# Supplementary Note: Mutations at the interface of a three-helix minibinder and an ORF6C domain-containing protein

The target is the ORF6C domain-containing protein from *Paenibacillus ginsengarvi*.

Target sequence: MEMSEKQLAPMDRWDIMLRTSENMINKIQDHDLRLVSLEKRMDKVPADYRQIQNIHKCAVERVTALLGGYGTPRYKAEFRKTIARLWKDYKSLFGIVSYHDTPTGLYDQAISYIQHWNGPIEVVGEKVERIG

Starting binder sequence: MLSKKEKELIRKALAELISLAEELKKRGFSKDDIYTRSAPKIQRLKKKYAKENPNAKKVMRIVLKIFFDILAAS

Computed backbone of the complex, before any changes:
Amino acid sequence: MEMSEKQLAPMDRWDIMLRTSENMINKIQDHDLRLVSLEKRMDKVPADYRQIQNIHKCAVERVTALLGGYGTPRYKAEFRKTIARLWKDYKSLFGIVSYHDTPTGLYDQAISYIQHWNGPIEVVGEKVERIG
Amino acid sequence: MLSKKEKELIRKALAELISLAEELKKRGFSKDDIYTRSAPKIQRLKKKYAKENPNAKKVMRIVLKIFFDILAAS
């Protein structure tokens, strides 16, 4: 709603976000056969060996940073449960039973999700603001 | 081929997620918090659409790809 943007928020970023999402949806409609083929390939083609290694590395690095760094008391006390929760949230979000099943077409989105993961979803909503 | 119904579901899901992200940003939440707090909404949409549409997995993967691309660019 371009008229609403002028009334509520003159920020160009939200304008760009809405226009970008509509443009992407319209491109999907215009190239439906290509998109269906790409989505089918993304579903059936898992991330390759290097991508899976990088996903795992990214998760370990993210959790380590959230807990104050390797070797800290919080890291030692909480790393195993925190990384297990990241994988639980990750698998639920992407609808897979193992991170090894991540579709290659969602690799960039997977990395972005991990790099911004801020702790267990239920708990993070209240604790992340105070920690962060 | 995306049907008119599937396109409408994608638009509706993106509108809900973008609205949530905008509200969180106005309240001062970080980008990390927006990703984290958007995930439960995505899960609810996945479950809702699975009951309503046989192509719900396809719809939600497109929604995820577009929404996270929007967040990454912001």
């Amino acid at each position: 709603m371009e008229m609403s943007e002028k009334q509520l928020a003159p920020m160009d970023r939200w304008d760009i976000m809405l226009r970008t999402s509509e443009n992407m949806i319209n491109k999907i409609q215009d190239h439906d056969l290509r998109l269906v083929s790409l989505e089918k390939r993304m579903d059936k083609v898992p991330a390759d060996y290097r991508q899976i290694q990088n996903i795992h590395k990214c998760a370990v690095e993210r959790v380590t940073a959230l807990l104050g760094g390797y070797g800290t008391p919080r890291y030692k006390a909480e790393f195993r449960k925190t990384i297990a929760r990241l994988w639980k949230d990750y698998k639920s979000l992407f609808g897979i039973v193992s991170y090894h099943d991540t579709p290659t077409g969602l690799y960039d989105q997977a990395i972005s999700y991990i790099q911004h993961w801020n702790g267990p979803i239920e708990v993070v909503g209240e604790k992340v603001e105070r920690i962060g | 081929m995306l049907s008119k119904k599937e396109k409408e579901l994608i638009r509706k899901a993106l509108a809900e997620l973008i609205s949530l992200a905008e509200e969180l940003k106005k309240r001062g939440f970080s980008k990390d918090d927006i990703y984290t707090r958007s995930a439960p909404k995505i899960q609810r949409l996945k479950k809702k659409y699975a009951k309503e549409n046989p192509n719900a997995k396809k719809v939600m993967r497109i929604v995820l790809k577009i929404f996270f691309d929007i967040l990454a660019a912001s």

All structures and effects described here come from computation; none has been measured in an experiment.

## Binder helix 2 beside the target's C-terminal loops

The first variant carries Arg37Thr, in the middle of the binder's second helix. In the starting model, Arg37 forms a salt bridge with the target's Glu129. The mutation is computed to be strongly unfavorable, and the parent sequence keeps Arg37. With Thr37, the model no longer settles on a reliable placement of the binder, so no new contacts can be read from it. Threonine is shorter and uncharged, so it cannot replace the salt bridge, which probably contributes to the loss.

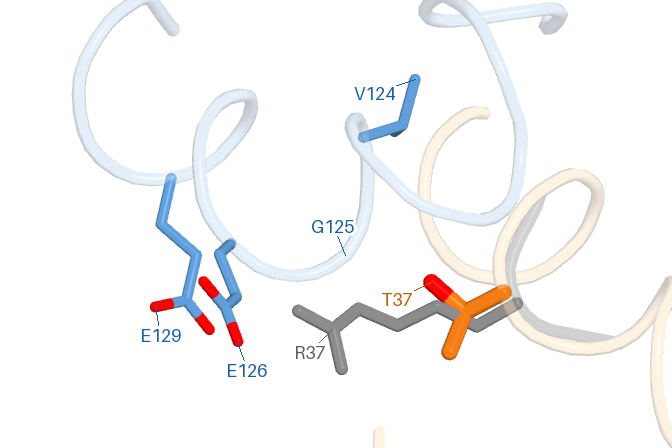
Arg37Thr, with the variant laid onto the earlier pose: old side chain gray, new one orange, and target residues, including Glu129 and Val124, blue. Each close-up shows one of several predicted models, with close polar atoms joined by dashes; the description keeps to bonds found in a majority of the models.

Next to it, the Thr36Asn variant changes a residue whose side chain hydrogen-bonds to the backbone of the target's Asn118 and which also rests against Val124. This mutation is computed to be favorable, and Asn36 enters the parent sequence. The new side chain hydrogen-bonds to the backbone of His116 and Asn118 and to the side chain of Asn118, and it packs against Trp117 and Asn118. The contact with Val124 is gone. Elsewhere, binder Leu64 gains a contact with the target's Gln109, while binder Glu22 loses one with Trp14. A likely reason for the gain is that asparagine's polar amide suits this polar stretch of loop.

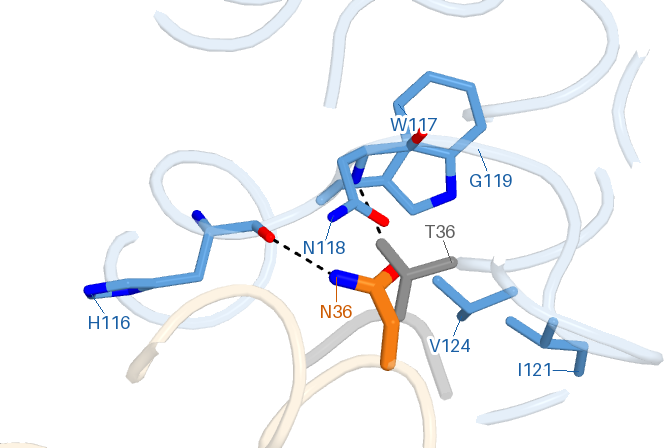
Thr36Asn beside the target's His116, Trp117 and Asn118.

Arg37Lys returns to the neighboring position. In the current parent sequence, Arg37 has no steady contact with the target; its earlier salt bridge is no longer seen. The mutation is computed to be neutral, and arginine stays. Lys37 makes no steady contact either, although the pose shifts and binder Leu2 now meets the target's Leu35. Lysine keeps the positive charge that threonine lacks, which may be why this change is tolerated.

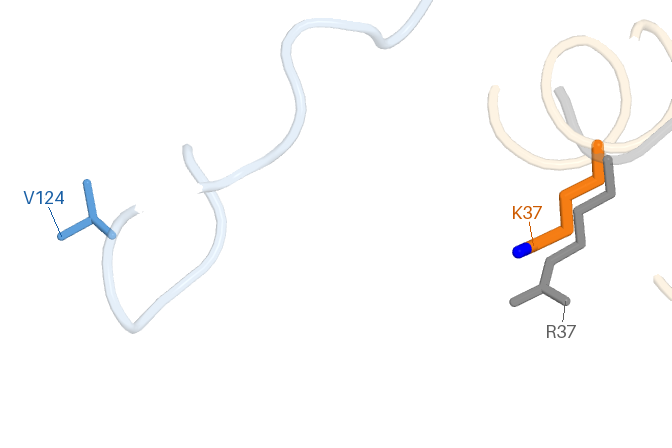
Arg37Lys near the target's Val124.

In the Asn36His variant, the residue being replaced is the one that hydrogen-bonds to His116 and Asn118 and packs on Trp117. The modelled interaction gets weaker, so Asn36 is retained. His36 only packs against the target's Asn118, and all of the hydrogen bonds made by Asn36 are lost. Leu64 also loses its contact with Gln109, while binder Lys7 gains a salt bridge with the target's Asp32. The bulkier ring probably does not fit the polar contacts that asparagine makes.

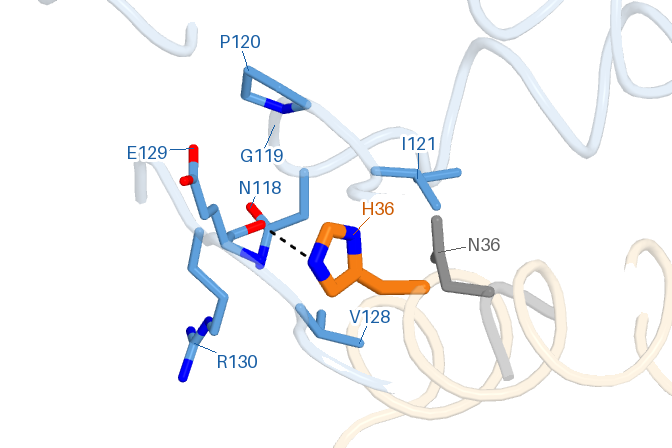
Asn36His against the loop containing the target's Asn118, Gly119 and Ile121.

## Leu93, Gln109 and Ser92 of the target

Ile42Val trims a hydrophobic side chain on helix 2 that packs on the target's Leu93. The effect is computed to be strongly unfavorable, and isoleucine remains. The binder adopts a different pose, in which Val42 packs on the target's Met42 instead. Valine is one carbon smaller and may fill the space at Leu93 less well, though so small a trim does not fully explain so large a change.

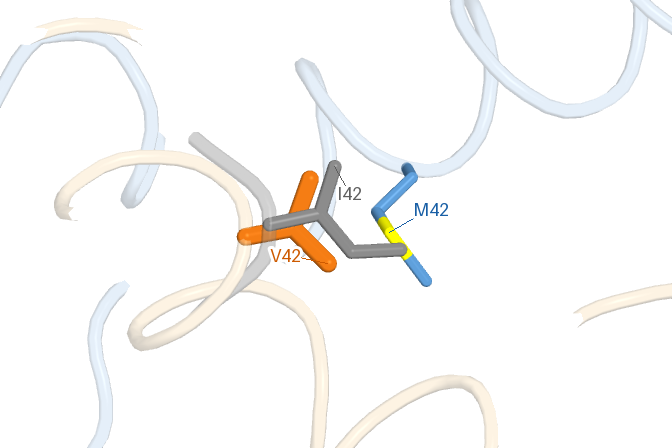
Ile42Val, with the old binder laid onto the new pose, near the target's Met42.

On helix 3, Asp69His replaces an acidic residue that hydrogen-bonds to the target's Gln109. The variant is computed to be unfavorable, and Asp69 stays. His69 only grazes Met24 and Gln109. Other binder residues pick up contacts: Tyr35 hydrogen-bonds to Ser112, Ile66 packs on Met24 and Ile70 on Met17. Leu64, however, loses Gln109. The missing hydrogen bond is a plausible cause, and the gains elsewhere do not make up for it.

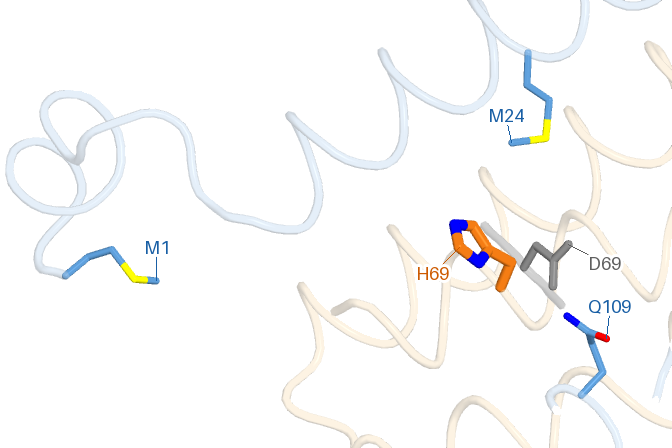
Asp69His near the target's Met24 and Gln109.

Gln43Met exchanges a polar helix 2 residue, hydrogen-bonded to the target's Ser92, for a hydrophobic one. The predicted effect is neutral, and glutamine is kept. Met43 packs on Ser92 and Leu93. Hydrophobic contact with Leu93 may offset the lost hydrogen bond.

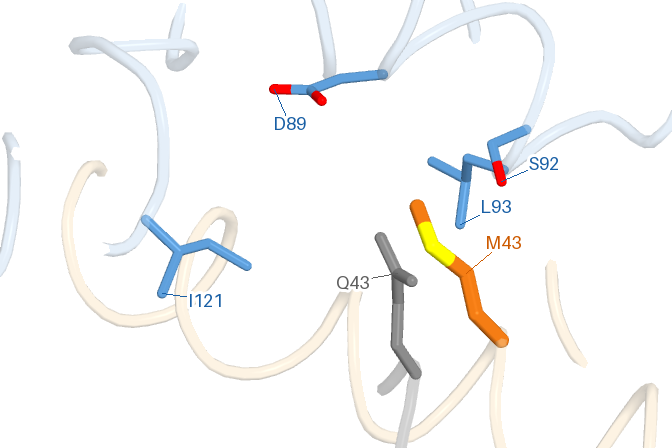
Gln43Met beside the target's Ser92 and Leu93.

Phe68His alters an aromatic residue on helix 3 that packs on the target's Leu93, Gln109 and Tyr113. The modelled interaction gets much weaker, and phenylalanine stays in the parent sequence. No dependable placement of the binder emerges, so the contacts of His68 cannot be described. Histidine is smaller and more polar than phenylalanine, which probably suits this largely hydrophobic spot poorly.

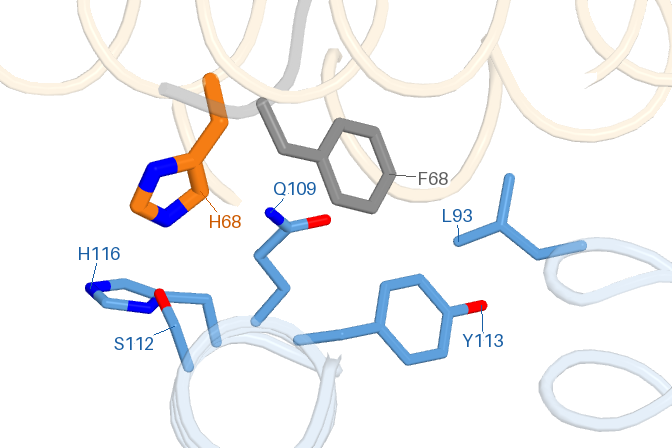
Phe68His among the target's Leu93, Gln109 and Tyr113.

## The loop from His116 to Ile121 of the target

Asn36Gln lengthens the side chain that hydrogen-bonds to His116 and Asn118 while keeping its amide group. The mutation is computed to be strongly unfavorable, and Asn36 is retained. Gln36 packs on Asn118 and Ile121 but makes none of the former hydrogen bonds. Binder Asp33 loses its hydrogen bond to Asn118, and Leu64 its contact with Gln109; Tyr35 gains a hydrogen bond to Ser112. Since the amide is unchanged, the extra length is the likely problem.

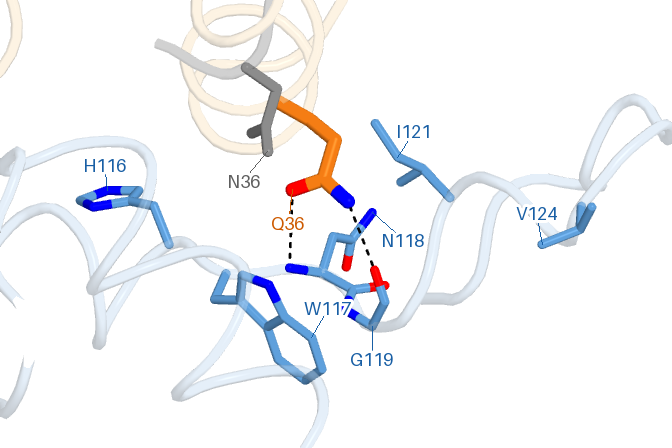
Asn36Gln against the target's His116, Trp117 and Asn118.

One turn further along helix 2, Pro40Val replaces a residue that packs on the target's Ile121. The modelled interaction gets stronger, and Val40 joins Asn36 in the parent sequence. Val40 packs on Ile121 just as proline does, and the only other listed change is that Tyr35 no longer packs on Tyr113. These contacts do not explain the improvement.

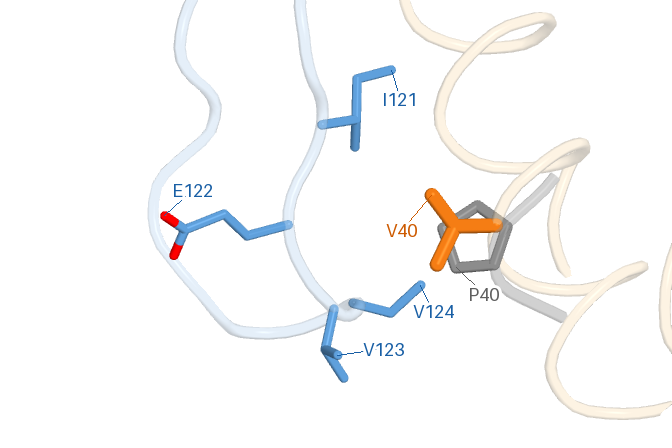
Pro40Val beside the target's Ile121 and Val124.

## Polar and charged positions around the rim

Lys57Arg is a like-charged exchange on helix 3, where lysine hydrogen-bonds to the backbone of the target's Gly95. It is computed to be neutral, and lysine stays. Arg57 makes only slight contact with Gly95, so this hydrogen bond appears to matter little to the prediction.

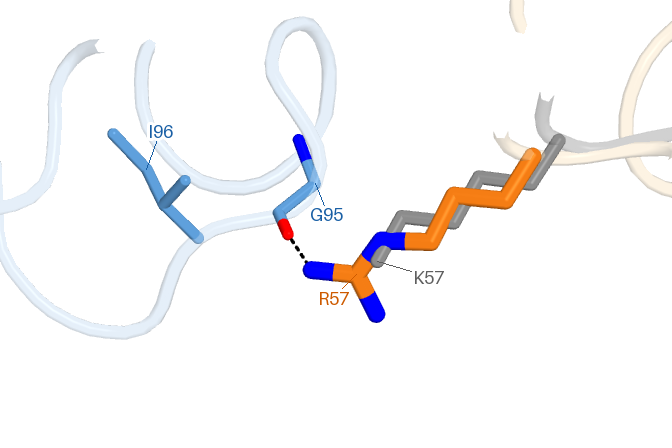
Lys57Arg near the target's Gly95 and Ile96.

Asp32Ser, near the start of helix 2, removes a charge that forms a salt bridge with the target's Arg62. Asp32 also hydrogen-bonds to His116 and packs on His116 and Asn118. The effect is nevertheless computed to be negligible, and aspartate remains. Ser32 keeps only the packing on His116, and Asn36 loses its hydrogen bond to the side chain of Asn118. The contacts alone would suggest a loss, so they do not account for this result.

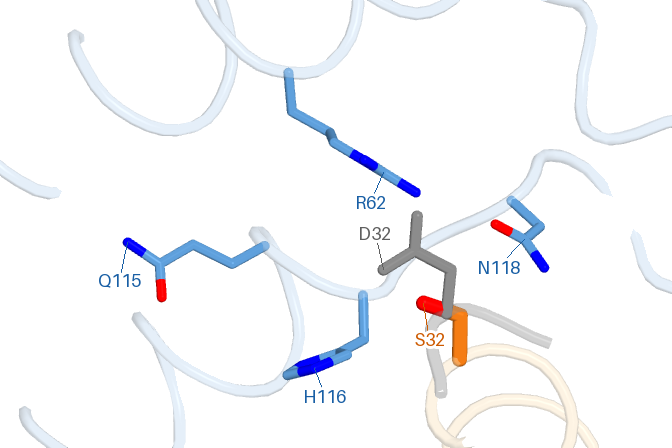
Asp32Ser beside the target's Arg62, His116 and Asn118.

Asp33Glu keeps the negative charge but lengthens the side chain that hydrogen-bonds to the target's Asn118. The prediction is essentially unchanged, and Asp33 is kept. Glu33 reaches Arg130 instead, packing on it and forming a salt bridge, while binder Lys58 gains a salt bridge with the target's Asp43. The new charge pairs may compensate for the lost hydrogen bond.

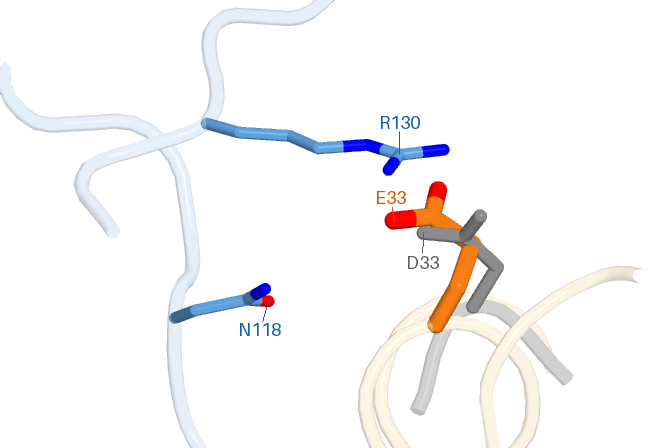
Asp33Glu between the target's Asn118 and Arg130.

Lys26Gly, at the end of helix 1, removes a side chain that has no steady contact with the target. The variant is computed to be neutral, and lysine stays. Gly26 makes no steady contact either, which is consistent with a position that takes little part in binding.

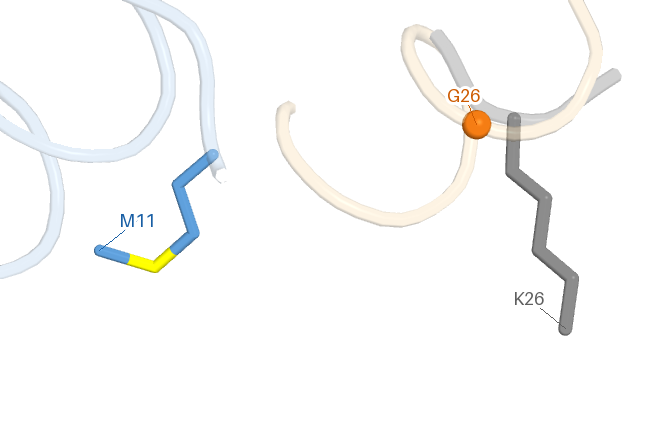
Lys26Gly near the target's Met11.

## Helix packing around Leu93, Tyr113 and Ile25 of the target

Ala39Gln puts a longer, polar side chain where a small one packs on the target's Leu93. The mutation is computed to be strongly unfavorable, and alanine is retained. Gln39 hydrogen-bonds to Tyr113 and packs on Tyr113 and Ile121, and Tyr35 gains a hydrogen bond to Ser112, yet the contact with Leu93 is lost. The larger polar side chain is probably poorly accommodated here, despite its added contacts.

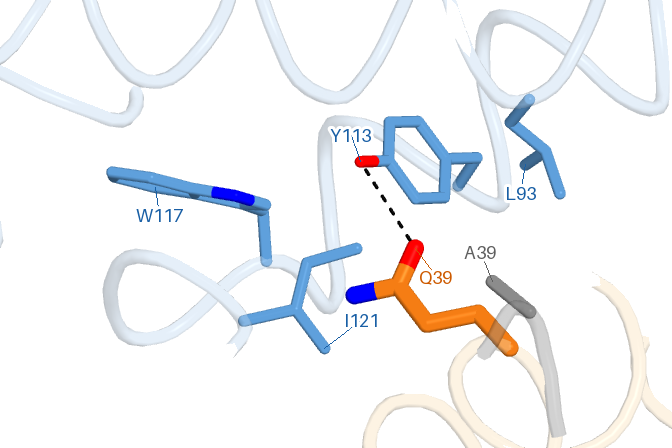
Ala39Gln among the target's Leu93, Tyr113 and Ile121.

Leu14Val shortens a helix 1 side chain that packs on the target's Ile25. The computed effect is neutral, and leucine stays. Val14 only skims Ile25, while binder Ile70 gains a contact with Met17. That gain may balance the weaker contact at Ile25.

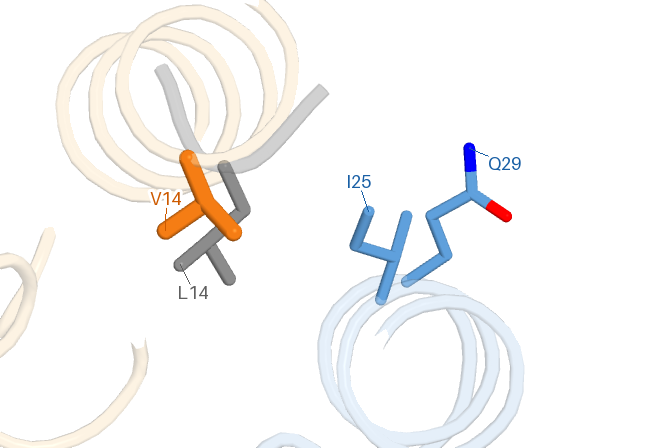
Leu14Val near the target's Ile25 and Gln29.

Phe68Trp enlarges the aromatic side chain that packs on Leu93, Gln109 and Tyr113. The modelled interaction gets much weaker, and phenylalanine remains. Trp68 touches the same three target residues, and binder Lys57 now packs on Gly95. The contact pattern shows no clear fault; the greater bulk of tryptophan may be hard to fit.

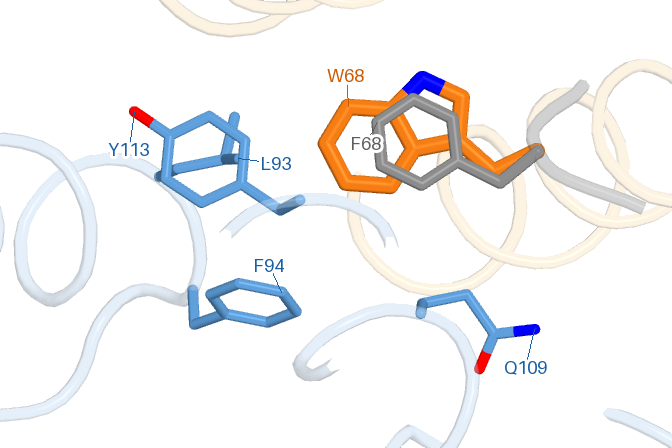
Phe68Trp among the target's Leu93, Phe94, Gln109 and Tyr113.

Tyr35Leu replaces an aromatic helix 2 residue that packs on the target's Ser112 and His116. It is computed to be strongly unfavorable, and tyrosine is kept. Leu35 packs on Tyr113 and His116, but contact with Ser112 is lost, as is the packing of binder Lys31 on His116. Leucine lacks both the aromatic ring and the hydroxyl group, and either could matter.

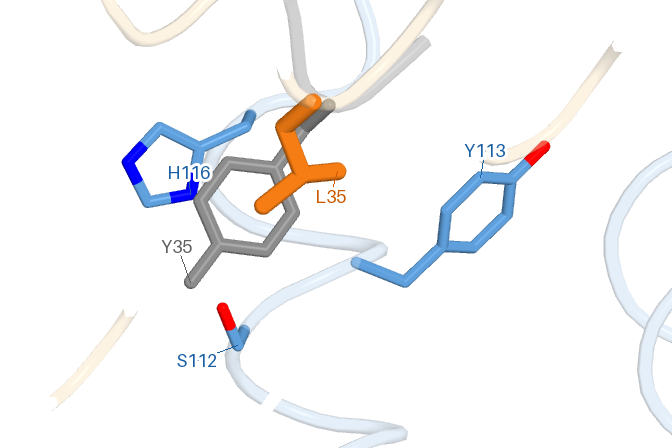
Tyr35Leu beside the target's Ser112, Tyr113 and His116.

Ile10Leu swaps two hydrophobic residues of equal size on helix 1, at a position without steady target contact in the parent sequence. The prediction barely moves, and isoleucine stays. Leu10 brushes the target's Leu35, while binder Arg61 loses its packing on Leu106. Neither change appears to carry much weight.

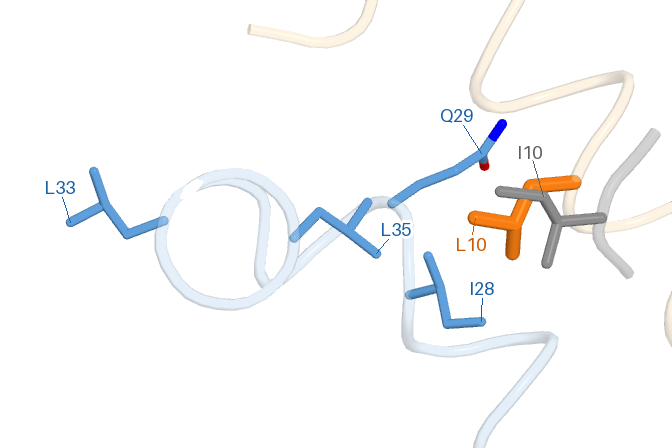
Ile10Leu near the target's Ile28, Gln29 and Leu35.

## The resulting complex

The best design overall is the starting sequence with Thr36Asn and Pro40Val. Its modelled interaction is much stronger than that of the starting design, and each mutation is computed to be favorable when it is introduced.

Final binder sequence: MLSKKEKELIRKALAELISLAEELKKRGFSKDDIYNRSAVKIQRLKKKYAKENPNAKKVMRIVLKIFFDILAAS

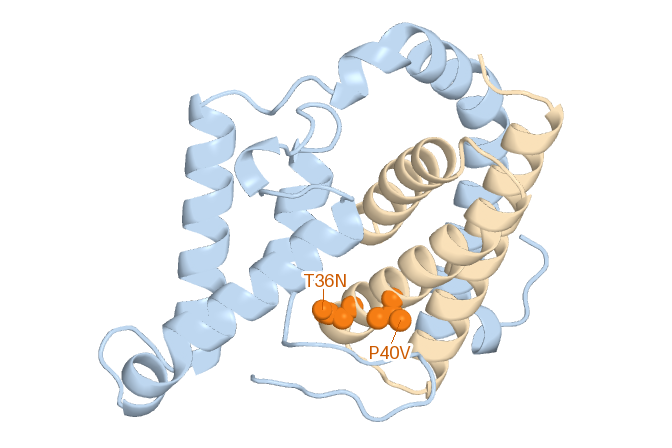
The whole final complex, with the target pale blue, the binder pale orange, and the side chains that differ from the start, Asn36 and Val40, as orange spheres.

## What this target wants from a binder

The predictions favor a well-matched hydrophobic and aromatic center on helices 2 and 3. Position 68 wants phenylalanine: both the smaller, polar histidine and the larger tryptophan are predicted to cost a great deal. Ile42 and the small Ala39, both facing the target's Leu93, are best left alone, as is Tyr35 beside Ser112 and His116.

Around Asn118, position 36 favors a short amide. Asparagine is predicted to outperform threonine, histidine and glutamine, so neither polarity nor an amide group is enough without the right size. At position 40, valine is preferred over proline against Ile121, for reasons the contacts leave open. Asp69 is worth keeping for its hydrogen bond to Gln109.

Position 37 seems to need a positive charge, since lysine is tolerated and threonine is not. That remains tentative, because the two were tried in different parent sequences and the salt bridge to Glu129 does not persist.

Positions 10, 14, 26, 32, 33, 43 and 57 tolerate the single changes tried, which makes them reasonable places to adjust other properties. What the predictions advise against is resizing the central side chains, placing a long polar group at position 39, or judging a mutation by its number of contacts alone.